# Tuning a nanobody against a Luteibacter anthropi DUF2188 protein

The target was the DUF2188 domain-containing protein from Luteibacter anthropi, possibly just one domain of it: MSPIFIFYPEINGRSWRVLVSGGKKTEFAKEGQAVAFAMSSAETLKRRGRAVKVFKESLAGHWVQLPIPVSSTQLPLGG

The starting nanobody, numbered sequentially rather than by an antibody scheme: QVQLVESGGGLVQAGGSLRLSCAASGLTLSNSRMGWFRQAPGKEREFVAAINRAGNTLYADSVKGRFTISRDNSKNTQYLQMNSLKPEDTAVYYCAAIPLGLRGTIDRYEYWGQGTQVTVSS

Folding the sequences together gives this model.
Amino acid sequence: MSPIFIFYPEINGRSWRVLVSGGKKTEFAKEGQAVAFAMSSAETLKRRGRAVKVFKESLAGHWVQLPIPVSSTQLPLGG
Amino acid sequence: QVQLVESGGGLVQAGGSLRLSCAASGLTLSNSRMGWFRQAPGKEREFVAAINRAGNTLYADSVKGRFTISRDNSKNTQYLQMNSLKPEDTAVYYCAAIPLGLRGTIDRYEYWGQGTQVTVSS
């Protein structure tokens, strides 16, 4: 399973951060942008045959698993 | 600069326990998100466990209830306690750290240890 993490902004920062399994963090000003990037990244990994889960930090620091939309997952793997 | 060093791997019989350690230098683990991954021969690296700055944990379904991630801030070290080990837990185990996300700094990267071998015999 390949995780994608969406990190809540740091105490002195305003950026949402997305870490794709073993990759660089990518920063976004808004939560919605971070979630959209995470879902696009998840679709790419799924097309490559990877089991993927998306986890987001809440304000309180708890992990929330976000469902991956079904409409984007029906394509065969093409590489 | 930043180094993560795993230890505590080895050979253990099924049903046994091991505790892996990951000692950090060049960054402060108490201000980092941390995790463990593993890779068996011929398989992709897979997620095992993570702990965030608030101390909340995530586990892969295959290890829930058997493995516990923790950290000791006084030693700048994180741990993976592995109980009820099974042959399918055999892998090289890697620790990872994601430093405090301050703008435009070292925090752009995830840091990895060299790995420690865990072998579970039947």
């Amino acid at each position: 399973m390949s995780p994608i993490f969406i990190f809540y902004p740091e105490i002195n920062g305003r950026s949402w951060r997305v870490l794709v399994s073993g990759g660089k963090k990518t920063e976004f000003a808004k939560e919605g942008q971070a979630v959209a990037f995470a879902m696009s990244s998840a679709e790419t990994l799924k097309r490559r045959g990877r089991a993927v889960k998306v986890f987001k930090e809440s304000l309180a620091g708890h992990w929330v698993q976000l469902p991956i939309p079904v409409s984007s997952t029906q394509l065969p793997l093409g590489g | 600069q930043v180094q993560l060093v795993e230890s505590g791997g080895g050979l253990v019989q099924a049903g046994g326990s091991l505790r892996l350690s990951c000692a950090a230098s060049g960054l402060t683990l108490s201000n980092s998100r941390m995790g463990w991954f593993r890779q068996a021969p011929g398989k992709e690296r897979e997620f095992v466990a993570a702990i965030n700055r608030a101390g909340n944990t995530l586990y892969a379904d295959s290890v829930k209830g058997r493995f516990t991630i923790s950290r000791d801030n006084s030693k700048n070290t994180q741990y993976l306690q592995m109980n009820s080990l099974k042959p399918e837990d055999t892998a090289v185990y890697y620790c990872a750290a994601i430093p405090l996300g301050l703008r435009g700094t070292i925090d752009r990267y995830e840091y990895w240890g060299q790995g420690t071998q865990v072998t579970v015999s039947s």

All structures and binding changes here were computed, not measured.

## 1. D107Q

The binder's D107, in CDR3, hydrogen-bonded through its backbone to target K25 and sat near the like-charged target E27. With glutamine, predicted affinity was essentially unchanged, and the starting design remained the current lead. Q107 held no lasting contact, so any relief from repulsion may have been offset by the lost bond.

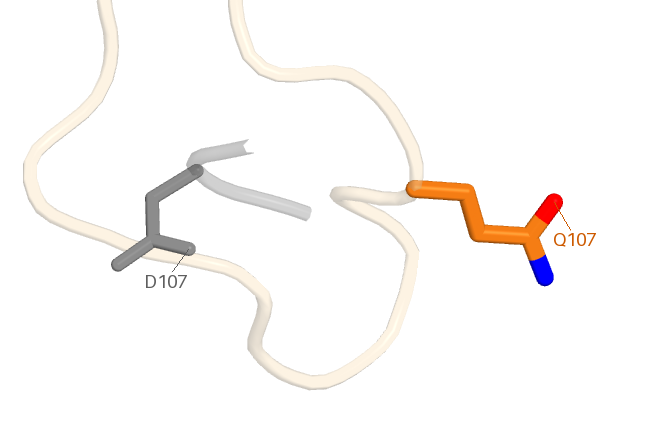
D107Q with the old binder overlaid on the new pose, old side chain gray and new orange; target residues, blue in these close-ups, are too distant to appear. Only one of the repeated predictions is pictured each time, with dashes for its possible hydrogen bonds; a bond that most other predictions lack is treated as absent in the text.

## 2. N52Y

In CDR2, N52 hydrogen-bonded to target E57 and the G61 backbone while resting against W63. The tyrosine candidate was predicted to bind far worse. It had no reliable pose, probably because the ring could not fit this small polar site.

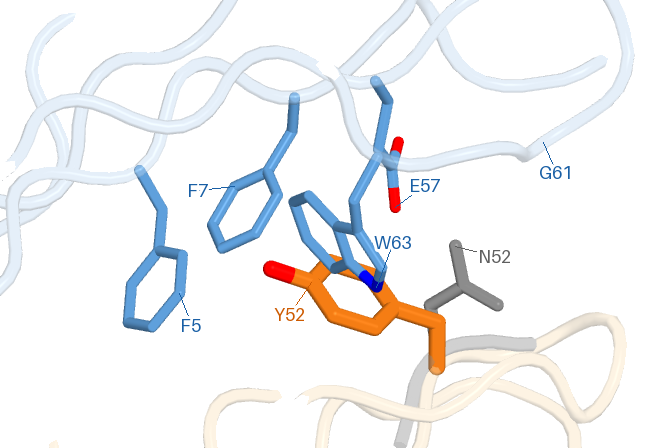
N52Y overlaid on the earlier pose, with target F5, F7, E57, G61 and W63.

## 3. L58K

Also in CDR2, L58 lay against the target's F5, F55 and W63. Lysine made the modelled interaction much weaker. No dependable placement emerged, and the cost of burying a charge among aromatic rings was a likely cause.

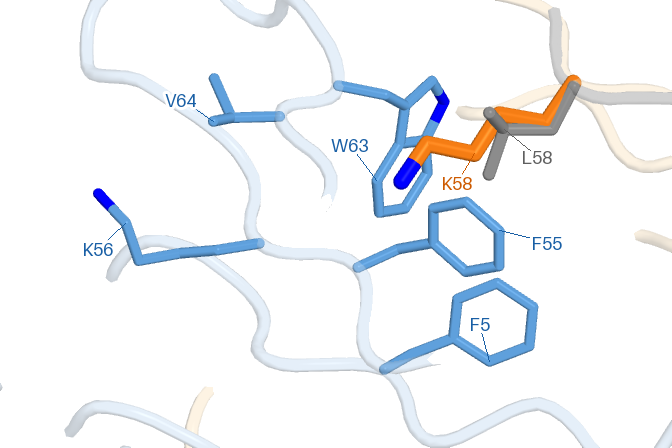
L58K overlaid on the earlier pose, near target F5, F55 and W63.

## 4. L58P

This candidate put proline in place of the leucine contacting target F5, F55 and W63. Predicted affinity decreased sharply, and the docking became uncertain. Although nonpolar, proline lacks leucine's reach and may also have distorted the backbone.

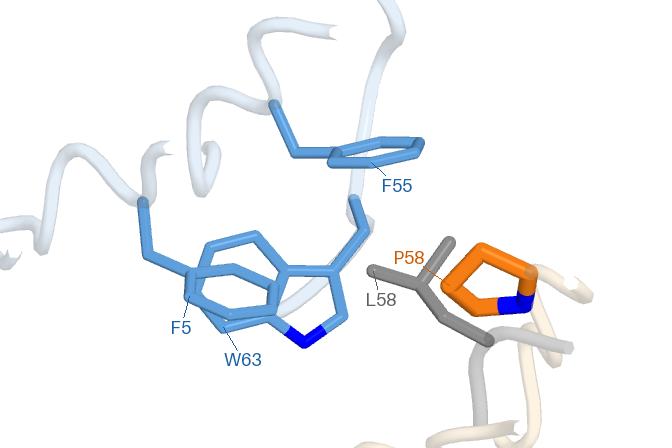
L58P beside target F5, F55 and W63.

## 5. R53Y

The binder's R53, in CDR2, formed a salt bridge with target E10. The predicted effect of tyrosine was negative. Y53 found no stable partner, and binder F47 and I98 also lost contacts, suggesting that the charge pair helped seat the nanobody.

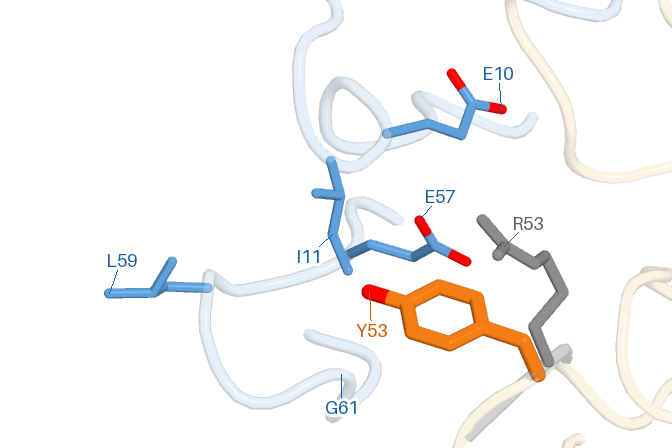
R53Y with target E10, I11, E57, L59 and G61.

## 6. L100V and G101K

Within CDR3, L100 leaned on target E10, and G101 only grazed target R17. Together, valine and lysine were predicted to strengthen binding, and this candidate became the current lead. V100 kept the E10 contact, K101 formed a salt bridge with target E27, and binder R33 gained a hydrogen bond to the target's Y8 backbone. The added charge pair plausibly helped, but neither mutation was tested alone.

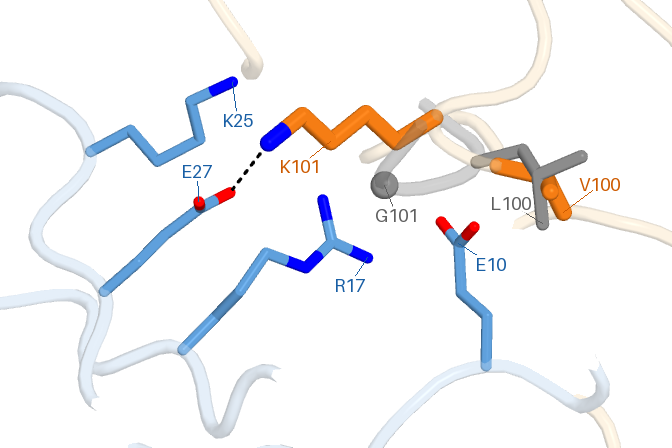
L100V and G101K with target E10, R17, K25 and E27.

## 7. N52D and N56V

N52 bonded to target E57 and G61 and touched W63, while its CDR2 neighbor N56 hydrogen-bonded to target G61, H62 and W63. With aspartate and valine, the candidate was predicted to bind much worse. Its pose was unreliable. Aspartate could have repelled E57, and valine has no side-chain hydrogen bonds to offer, so either might have been responsible.

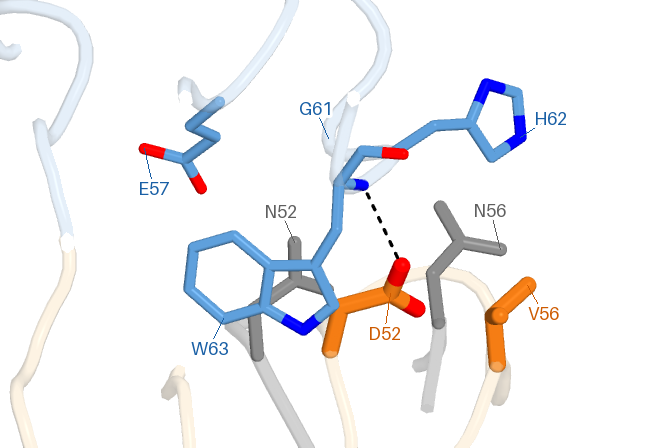
N52D and N56V with target E57, G61, H62 and W63.

## 8. R33H and P99F

R33, in CDR1, lay on target F7, paired with E57 and bonded to the Y8 backbone, while P99 in CDR3 just brushed target R17. Histidine and phenylalanine decreased predicted affinity. H33 retained only F7, and F99 had no consistent contact. Losing arginine's reach and charge may explain this, though the mutations were not separated.

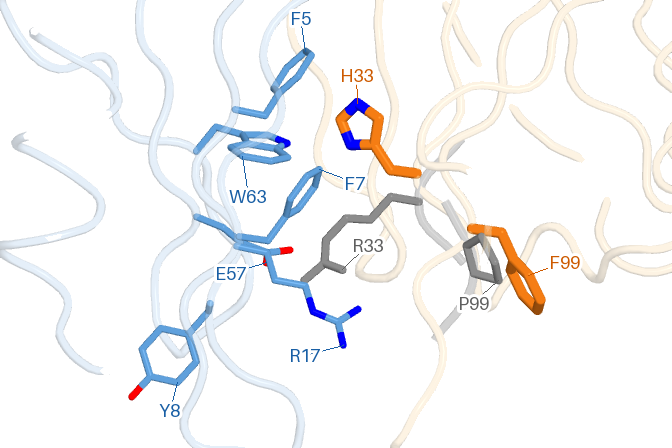
R33H and P99F with target F5, F7, Y8, R17, E57 and W63.

## 9. Y109F

The CDR3 residue Y109 rested against target K24 and K25. Phenylalanine left the modelled interaction about as strong, and the current lead stayed. F109 contacted target R17, L19 and K25, and binder E110 gained a salt bridge to K25. The hydroxyl appeared dispensable.

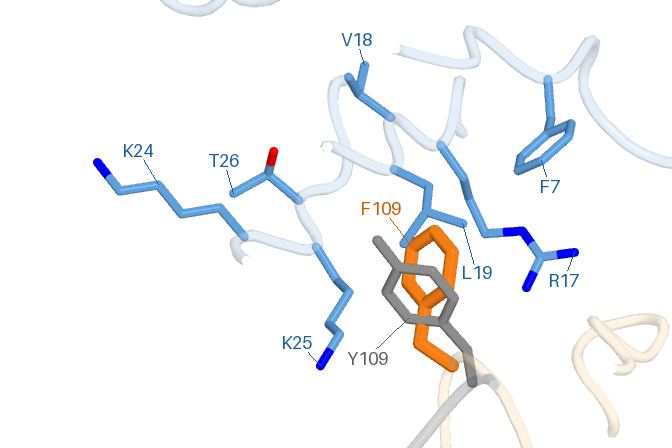
Y109F near target R17, L19, K24 and K25.

## 10. E110S

At the end of CDR3, E110 only skimmed target L19, G22 and G23. The predicted effect of serine was neutral, so it was not kept. S110 was similarly peripheral, while binder D107 gained salt bridges to target R17 and K25. There was probably little to lose here.

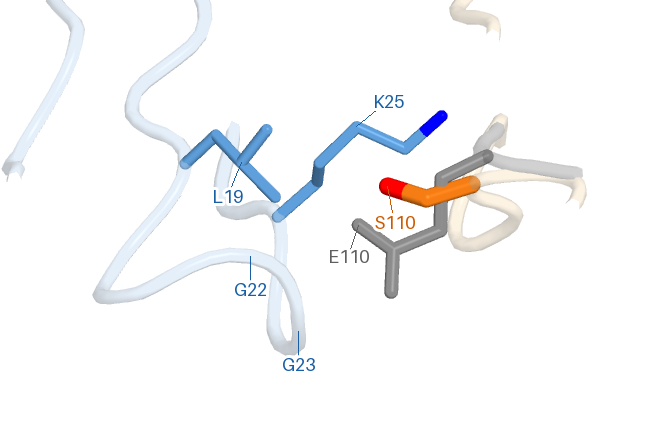
E110S with target L19, G22, G23 and K25.

## 11. N56I

N56 hydrogen-bonded to target H62 and the G61 backbone, and through its own backbone to W63. Isoleucine was predicted to weaken binding. I56 kept the W63 bond but merely pressed against G61 and H62, suggesting that this edge of the target preferred a polar partner.

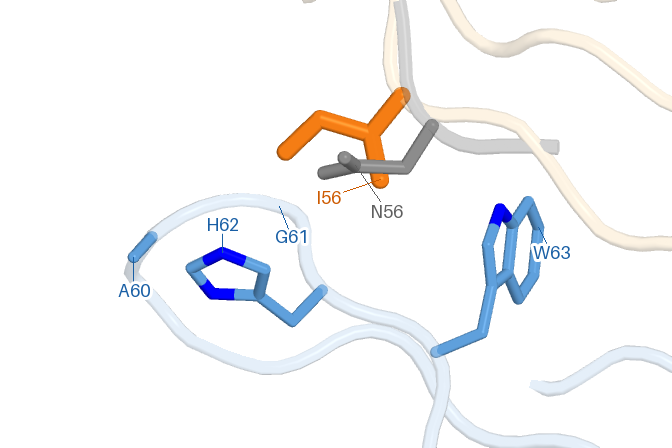
N56I with target A60, G61, H62 and W63.

## 12. P99D

The binder's P99 made only glancing contact with target R17. With aspartate, predicted affinity increased, and the mutation joined the current lead. D99 formed a salt bridge with R17 and lay against target F7, while binder I98 reached target F5. These gains apparently outweighed the nearby negative charge of target E10.

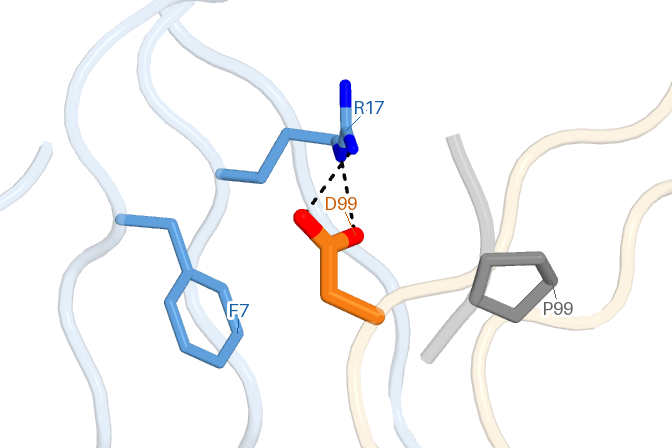
P99D with target F7 and R17, the old binder overlaid on the new pose.

## 13. N56D and Y109M

N56 bonded to target G61, H62 and W63, while Y109 now touched target R17 and K25 and hydrogen-bonded to E27. Aspartate and methionine were predicted to bind about equally well, and neither was carried forward. D56 contacted H62 and bonded to W63, and M109 settled against target F7, L19 and K25. Both seemed tolerated, although opposing effects could have cancelled.

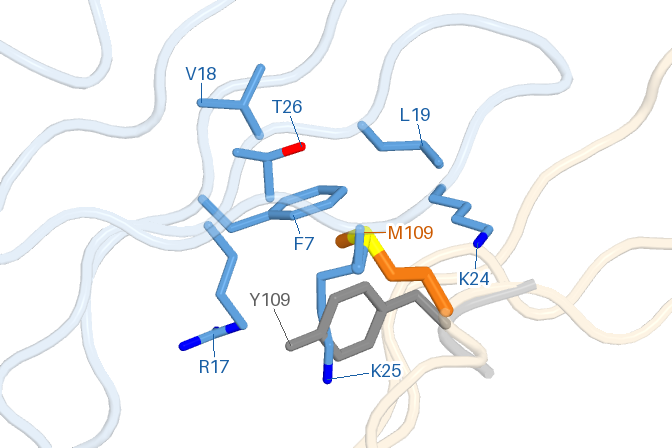
Y109M near target F7, R17, L19 and K25.

## 14. D99V and E110S

D99 paired with target R17 and touched F7, and E110 lay against target L19. With valine and serine, the modelled interaction got weaker. V99 kept F7 but lost the salt bridge, and S110 made only faint contacts. Since E110S had been neutral on an earlier lead, the missing charge at 99 was the likelier cause.

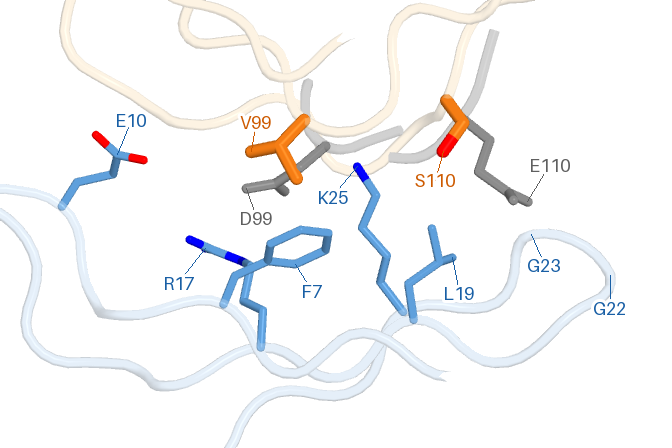
D99V and E110S near target F7, R17, L19 and K25.

## 15. V100M

By now, V100 in CDR3 had no persistent contact with the target. Methionine had a positive predicted effect, making this candidate the current lead. M100 hardly reached target K25, and binder Y109 lost its contact there, so the contacts did not explain the gain.

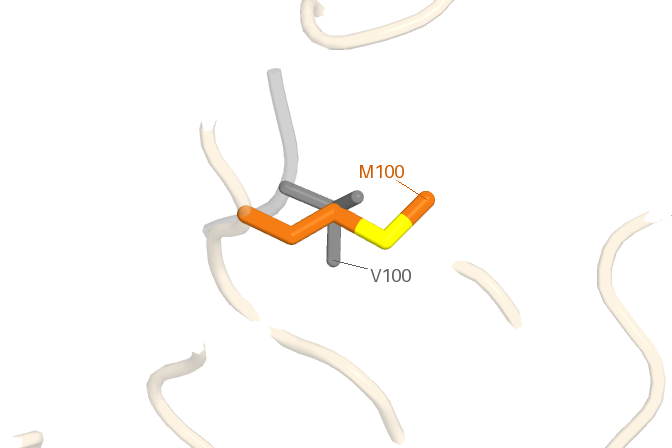
V100M, with no target residue near enough to draw.

## 16. N56D and L58H

N56 bonded to target G61, H62 and W63, and L58 nestled against target F55 and W63. Aspartate and histidine together were predicted to weaken binding greatly. No trustworthy pose resulted. N56D had been tolerated alongside Y109M, which pointed toward the polar histidine as a poor match for the aromatic patch.

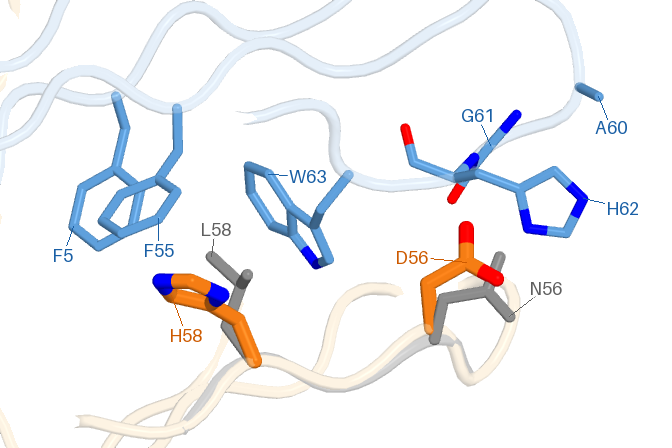
N56D and L58H overlaid on the earlier pose, near target F55, G61, H62 and W63.

## 17. R33Y

R33 formed salt bridges with target E10 and E57, bonded to the Y8 backbone and lay across F7. The tyrosine candidate was predicted to bind far worse. The pose shifted, with Y33 touching target F7 and W63 and hydrogen-bonding to E57. Aromatic contact apparently could not replace a positive charge between the glutamates.

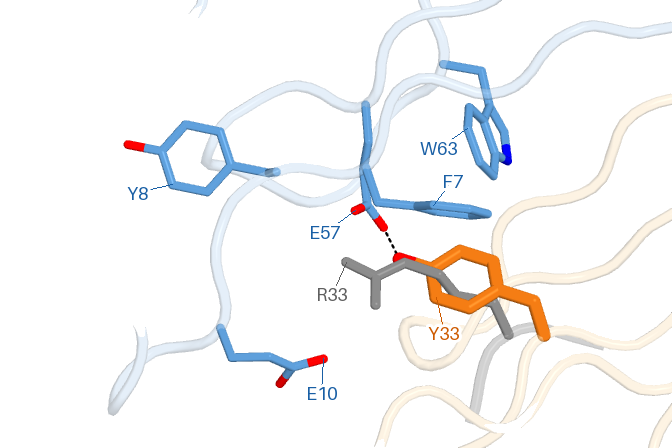
R33Y with target F7, Y8, E10, E57 and W63.

## 18. L58P

Proline was tried again, this time in the current lead, where L58 contacted target F55 and W63. Predicted affinity decreased steeply. The placement was again uncertain, suggesting that the CDR3 changes had not eased the need for leucine.

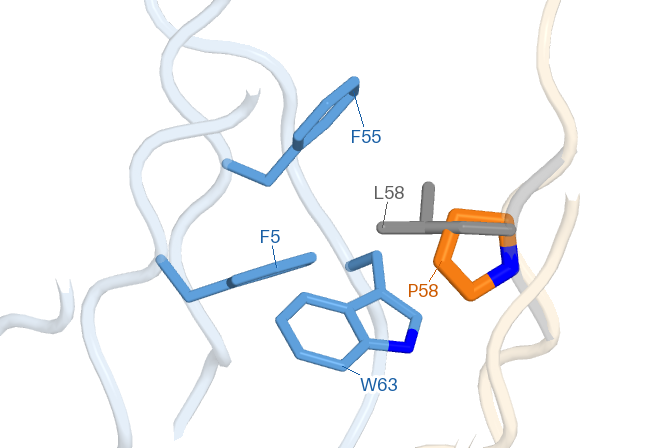
L58P overlaid on the earlier pose, with target F5, F55 and W63.

## What this target wanted

Candidate 15 was the best overall, carrying P99D, L100M and G101K, and was predicted to bind far better than the start.

Its sequence: QVQLVESGGGLVQAGGSLRLSCAASGLTLSNSRMGWFRQAPGKEREFVAAINRAGNTLYADSVKGRFTISRDNSKNTQYLQMNSLKPEDTAVYYCAAIDMKLRGTIDRYEYWGQGTQVTVSS

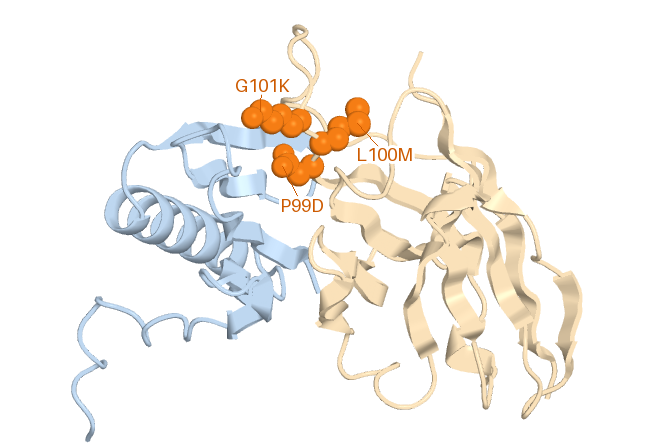
The final complex, target pale blue and binder pale orange, with side chains changed from the start as orange spheres.

The predictions favored keeping the CDR1 and CDR2 core. That meant arginine at binder position 33 for target E10 and E57, a small hydrogen-bonding asparagine at 52, arginine at 53 for E10, a polar residue at 56, and leucine at 58 against target F55 and W63. Binder F37, F47 and I98 covered the target's nonpolar P3, F5, F7 and L19, while binder E44 and D61 paired with target R50 and K53, though none of these was mutated.

The predicted gains came from CDR3. Aspartate was favored at 99, where it ended up pairing with target R17 and K25. Methionine at 100 helped for unclear reasons. Lysine at 101 was never tested alone and finished against target E10 rather than E27. Positions 107, 109 and 110 accepted the substitutions tried with little apparent effect.

The predictions argued against aromatic replacements at 33, 52 or 53, nonpolar side chains at 56, losing the negative charge at 99, and putting a charge, a polar ring or proline at 58.